Q: The target is a cupin type-2 domain-containing protein from Kitasatospora.

Target sequence: MPGYRSIAPEAPQAAPDPAAPCALLTAAGSVGTGGAAAVGVIDAAPVLAAGFSAGPLDLTAVGRPGGTSLSLRRVDIAPGQSTGWHYHPGPMVVIVGSGTLTLTSAEGTVERPTGSAFVEAAGPGHVHNGHNTGSETVSLFTLSFMPPGVPMSFPVPAPDWALG

Starting minibinder: SKEAEKGMKQFAKLLEQNPGIIIVLYALLFENPEKVSKKERAAFFRVLRKAYEYVDDPDVKKQLQAVIDQEQ

Folding the sequences together gives this model.
Amino acid sequence: MPGYRSIAPEAPQAAPDPAAPCALLTAAGSVGTGGAAAVGVIDAAPVLAAGFSAGPLDLTAVGRPGGTSLSLRRVDIAPGQSTGWHYHPGPMVVIVGSGTLTLTSAEGTVERPTGSAFVEAAGPGHVHNGHNTGSETVSLFTLSFMPPGVPMSFPVPAPDWALG
Amino acid sequence: SKEAEKGMKQFAKLLEQNPGIIIVLYALLFENPEKVSKKERAAFFRVLRKAYEYVDDPDVKKQLQAVIDQEQ
């Protein structure tokens, strides 16, 4: 048991936005008007669980001095809305809990239906935009593996390949 | 779909590399069940069952099975 780097309330304090309880304490936020920036929506989404790993996690992301901040969030995207163009500083697992996410990246546009999961890679080379083109709210549960003390998302202008 | 299958394979590989993710999902599903709707909970279990099909590591399969078996 003690060998697990738990997201549960193991308290390796010091890290910014650290061990919020694994207990899920808040309701999900929703993606509203076109005035809501993608970064603001994702960063402001309620944290459902959080943790900290002092050592490296074996992900395809580069290792981080100072550990990894883990958080689980719920992001709701209303019909017709999107996350906007952005990238993350660490990898993120996304589980689609309701609706269908239309996800556009350099590899093209794919639809991610309810009951699917995928991984968003880290870095400015992995710009993407999640859009709700349907009539149901899209709910996403995002498990993030981020450097401590930095924003979860970095907004960018639409990339050149998205304009074509 | 092929895109959904690709995503599930990526997720399954991540679970094998980072089995602590299973603990996080367990906490979401069972420690605060009121934070997830019944439909969303069902979607989570569909994801876990599908990931089980693609996970090769027997210890990770056992951990997944333990969570899946608690679906009620």

A: Every structure and binding outcome here is computed, and none is measured.

Q: What does F11T do in the binder's first helix?

A: Predicted binding is sharply reduced. Binder F11 rests against target V93, whereas with threonine the binder cannot be placed reliably. A small, polar side chain probably fails to cover this hydrophobic patch. The starting design remains the baseline.

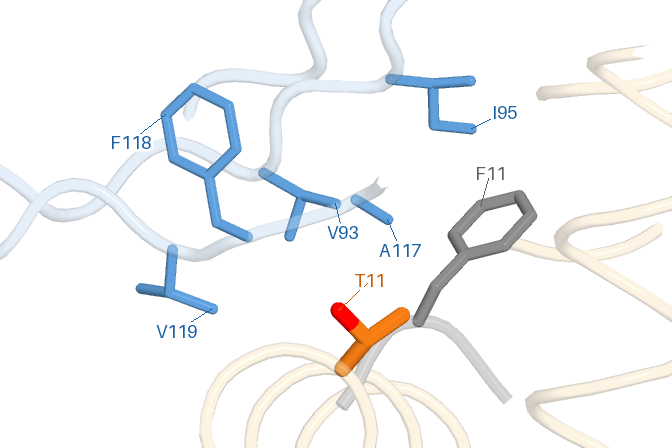
F11T near target V93, A117 and V119, with the old side chain gray, the new one orange and target residues blue. Here and below, any dashes link polar atoms that lie close in one sampled model; the discussion ignores those that don't recur across predictions.

Q: What about K35L, in the loop before helix 3?

A: Predicted binding is essentially unchanged. The lysine only grazes target R74, while the leucine hydrogen-bonds to it through the backbone, which needs no particular side chain. Elsewhere, binder L28 loses touch with target L48. The swap is not kept.

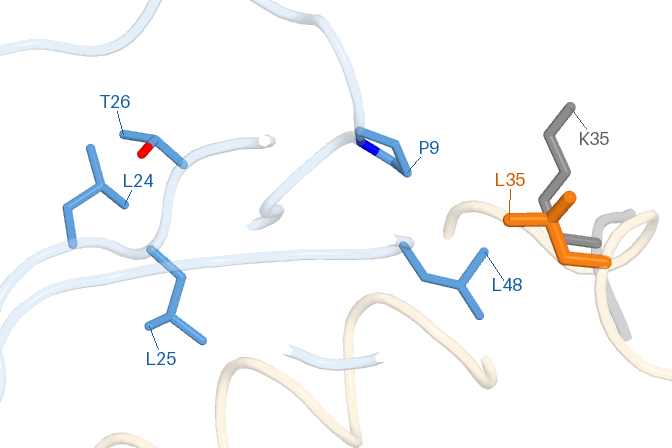
K35L with target L24, L25, T26 and L48.

Q: And E40P, in helix 3?

A: The predicted effect is strongly negative. Binder E40 forms a salt bridge with target R74, hydrogen-bonds to S139 and lies against G97 and F141. Proline can make neither polar interaction and may also distort the helix. No dependable complex emerges, so E40 stays.

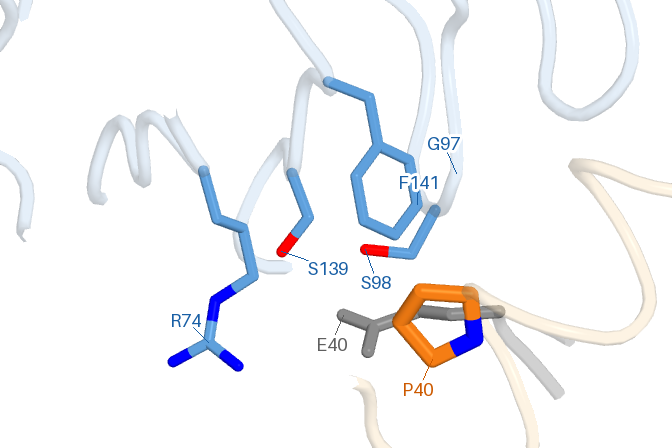
E40P with target R74, G97, S139 and F141.

Q: How does A4N/N18H fare?

A: Predicted affinity increases greatly. In helix 1, alanine only brushes target R112, but asparagine's polar amide suits this spot: N4 hydrogen-bonds to R112 and the backbone of target E111. In the following loop, H18 settles against target L57 and L59, which N18 scarcely reaches. The binder also shifts, and its L28 leaves target L48. Either swap could drive the gain, and together they form the new baseline.

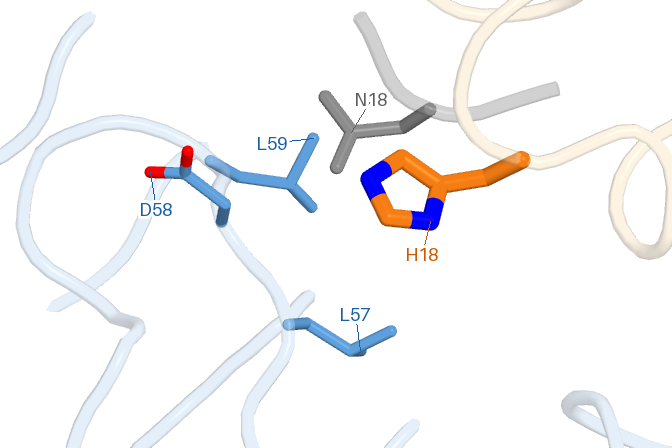
N18H with target L57, D58 and L59.

Q: What happens with G7D/E40Y?

A: Predicted affinity decreases steeply, and no reliable placement is found. Binder G7, in helix 1, lies just within reach of target R112, A117 and F118, where aspartate may be crowded. Tyrosine at 40 avoids a like-charge encounter with target D76 but gives up the salt bridge to R74. Either swap could be responsible, and both are dropped.

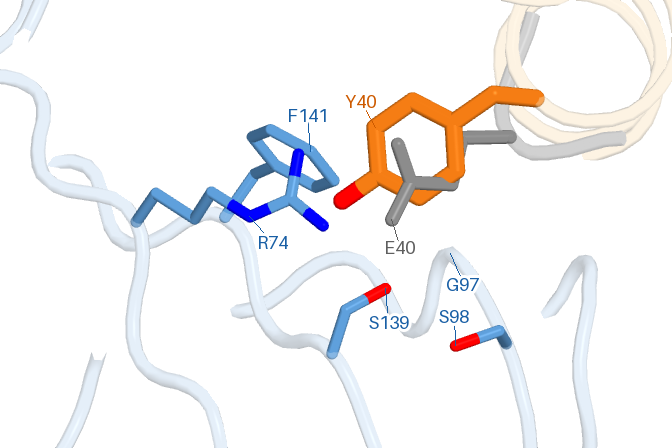
E40Y with target R74, S139 and F141, the variant laid onto the earlier design's pose.

Q: How about N32K/E40V?

A: Predicted binding is much reduced, with no trustworthy complex. Binder N32, in a loop, only skims target T26 and A27. Valine at 40 has no carboxylate to offer target R74 or S139, making it the likelier cause, though this round cannot separate the swaps. The baseline holds.

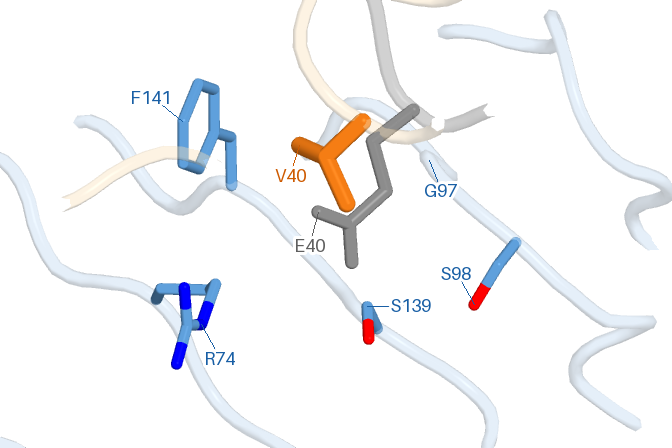
E40V with target R74, G97, S139 and F141.

Q: What does E34I do in that same loop?

A: The predicted effect is negative. Neither residue keeps a steady contact with the target, although binder K39 loses its contact with target S98. The loop may be subtly disturbed, but the local contacts do not explain the result. E34 is retained.

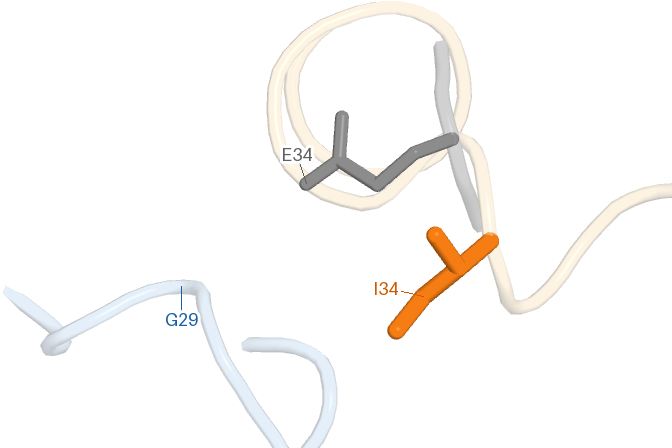
E34I with target G29.

Q: And F44Y, in helix 3?

A: Predicted affinity decreases markedly. Both rings lie against target I95 and F141, but with tyrosine the binder shifts and its L25 comes away from I95. The added hydroxyl may be too bulky or too polar for this greasy site. The swap is discarded.

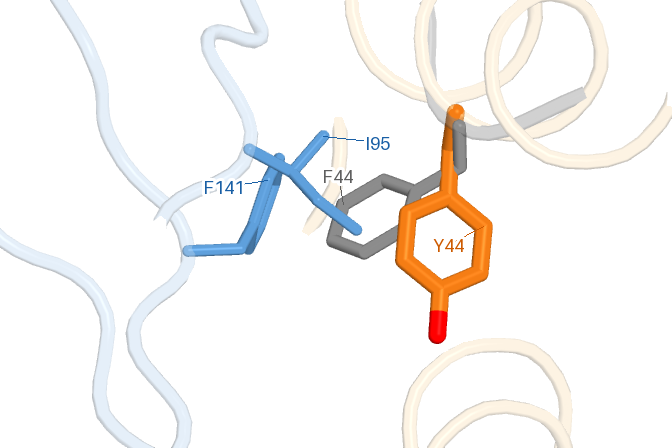
F44Y with target I95 and F141, the old binder laid onto the new pose.

Q: What about F44L?

A: Predicted binding is improved. Leucine meets the same target residues, I95 and F141, so the contacts alone do not explain the gain. Taken with the tyrosine result, it suggests that a smaller, wholly nonpolar side chain fits more comfortably. F44L joins A4N/N18H in the baseline.

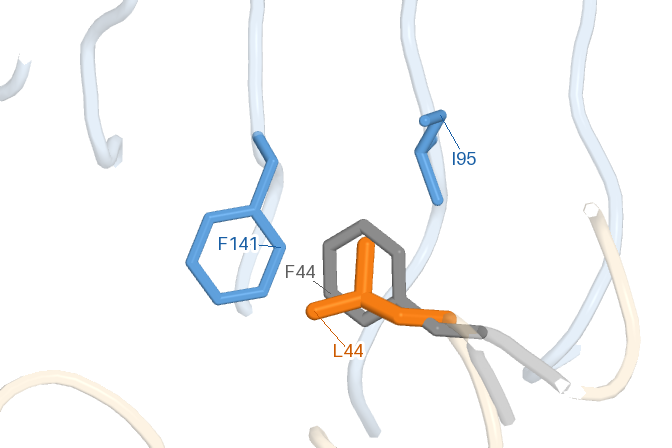
F44L with target I95 and F141.

Q: How does E3L fare, at the start of helix 1?

A: A large negative effect is predicted. Leucine keeps both the contact with target V110 and the backbone hydrogen bond to R112, leaving no lost contact to blame. Glutamate's charge may help near that arginine, or stabilize the start of the helix. E3 stays.

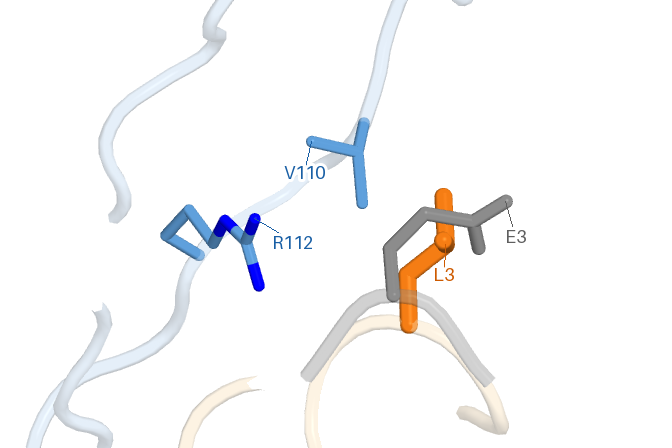
E3L with target V110 and R112.

Q: And E3L/L25F, which adds a swap in helix 2?

A: Predicted binding is greatly reduced. Binder L3 now only grazes target R112, N4 loses its hydrogen bonds to target E111 and R112, and F11 leaves target A117. Phenylalanine at 25 touches target I95 just as leucine does, and binder L28 regains target L48. Since E3L alone is already costly, this says little about L25F. Neither is kept.

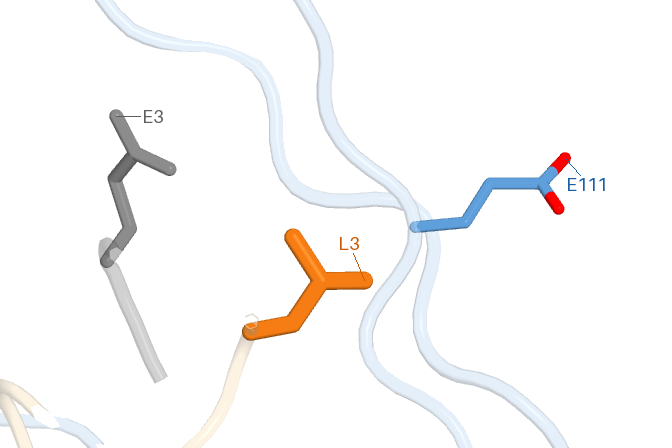
E3L with target E111, the old binder laid onto the new pose.

Q: What comes of A27I/R46H?

A: Predicted affinity stays about level. In helix 2, binder A27 has no steady partner, and isoleucine only just reaches target T26. In helix 3, histidine sits against target G115 as arginine does, suggesting that this contact does not depend on arginine. The baseline is unchanged.

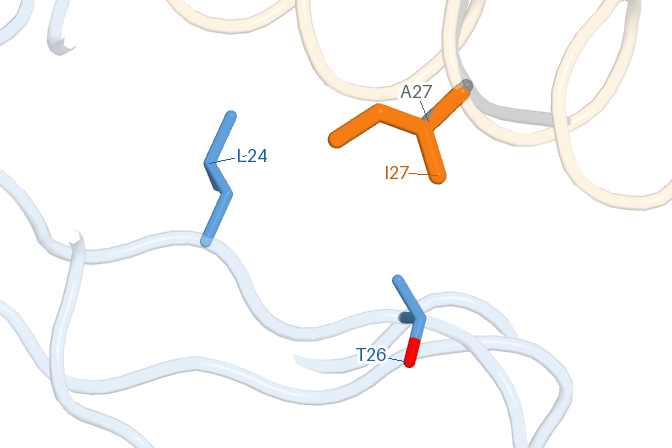
A27I with target L24 and T26, the old binder laid onto the new pose.

Q: What about E3I?

A: Predicted affinity decreases sharply. Isoleucine preserves the contact with target V110 and the backbone bond to R112, so the contacts again give no explanation. Leucine and isoleucine faring alike points to the loss of glutamate's charge or polarity as the cause. The swap is dropped.

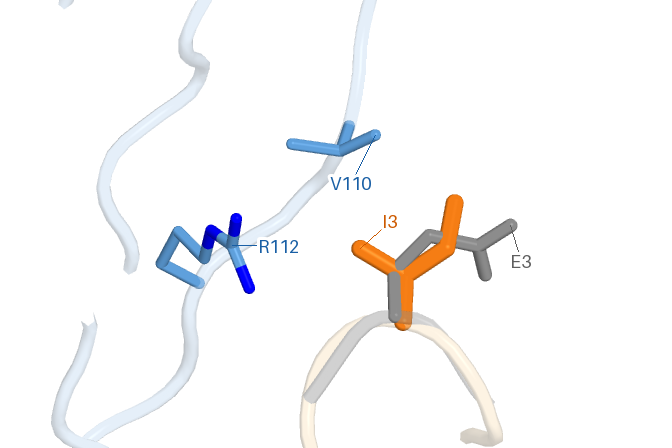
E3I with target V110 and R112, the old binder laid onto the new pose.

Q: What does N4D/E40D do?

A: The predicted effect is heavily negative. Binder D4 loses the hydrogen bonds to target E111 and R112, and unlike asparagine, its side chain cannot donate one to a backbone carbonyl. D40 keeps the charge but seems too short: it still touches target F141, yet loses R74, S139 and G97. Binder L14 and L28 pick up target V93 and L48 respectively, while L25 loses target I95. The blame cannot be divided, and neither swap is kept.

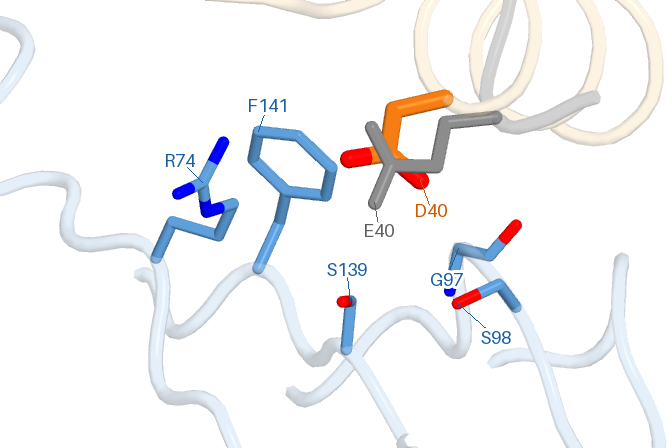
E40D with target R74, G97, S139 and F141.

Q: How about A27Q/E31S, both in helix 2?

A: Predicted binding is more or less unchanged. Neither position touches the target steadily before or after, which probably explains the tolerance. The baseline stands.

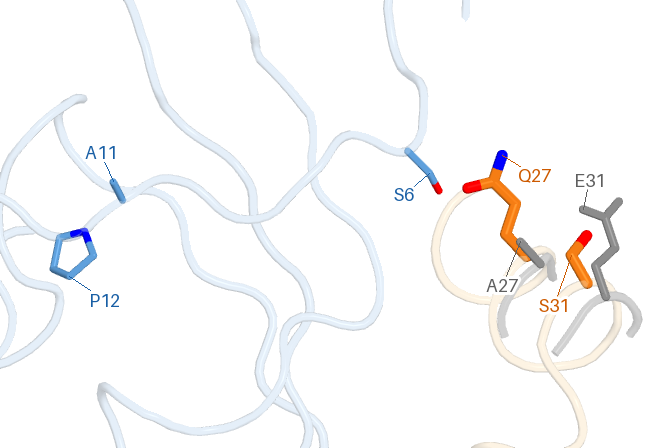
A27Q/E31S with target S6, A11 and P12.

Q: And A43N/V47E, both in helix 3?

A: Predicted binding is severely reduced, and the binder cannot be positioned with confidence. Binder A43 sits against target G97, while V47 nestles among target I95, G115, S116 and A117. Asparagine may crowd the first site, and glutamate would bring charge into the largely nonpolar second. Either could account for the loss, and both are discarded.

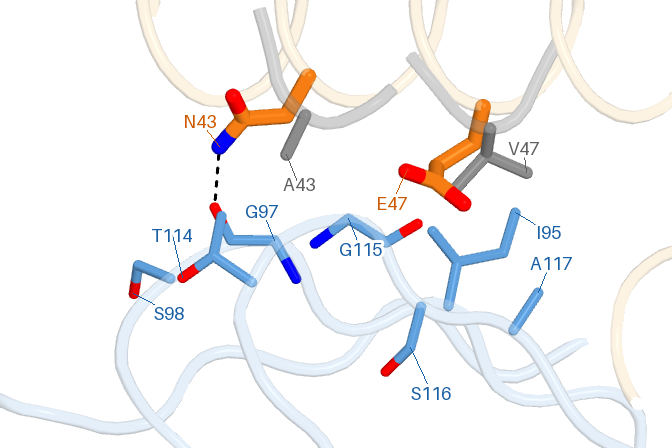
A43N/V47E with target I95, G97, G115, S116 and A117.

Q: Which design is best overall?

A: The one carrying A4N/N18H/F44L. Its predicted binding is greatly improved over the start, and its interface is modelled with confidence.

Final sequence: SKENEKGMKQFAKLLEQHPGIIIVLYALLFENPEKVSKKERAALFRVLRKAYEYVDDPDVKKQLQAVIDQEQ

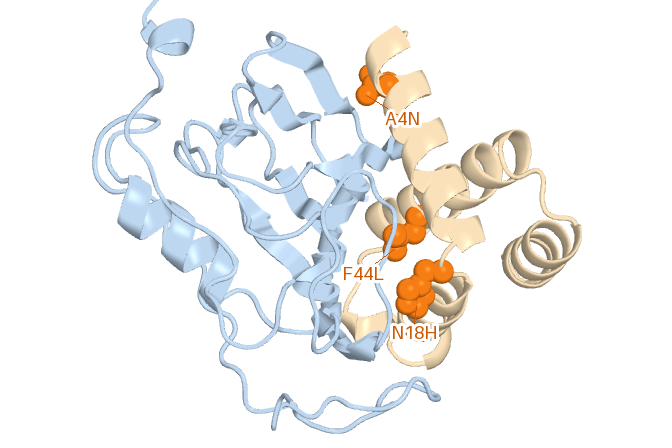
The whole final complex, with the target pale blue, the binder pale orange and side chains that differ from the start as orange spheres.

Q: What does this target want from a binder?

A: The predictions favor hydrophobic cover for the target's strands. That means a large nonpolar residue like binder F11 over target V93 and A117, and leucine at 44, ahead of phenylalanine and well ahead of tyrosine, against target I95 and F141. Binder L14, I21, V24, L25 and L28 extend that surface. Small, nonpolar A43 and V47 also appear worth keeping, though they are only swapped together.

Around this core, the predictions favor specific polar residues. Binder E3 and N4 sit by target R112, and E40 has the charge and length to reach target R74 and S139. Every design replacing E40 fares far worse, although only proline is tried alone. Binder H18, beside target L57, shares its credit with N4.

They argue against leucine or isoleucine at binder position 3, isoleucine at 34, and adding polar groups to the hydrophobic core. Binder positions 27, 31, 35 and 46 tolerate the swaps tried, with no clear predicted gain.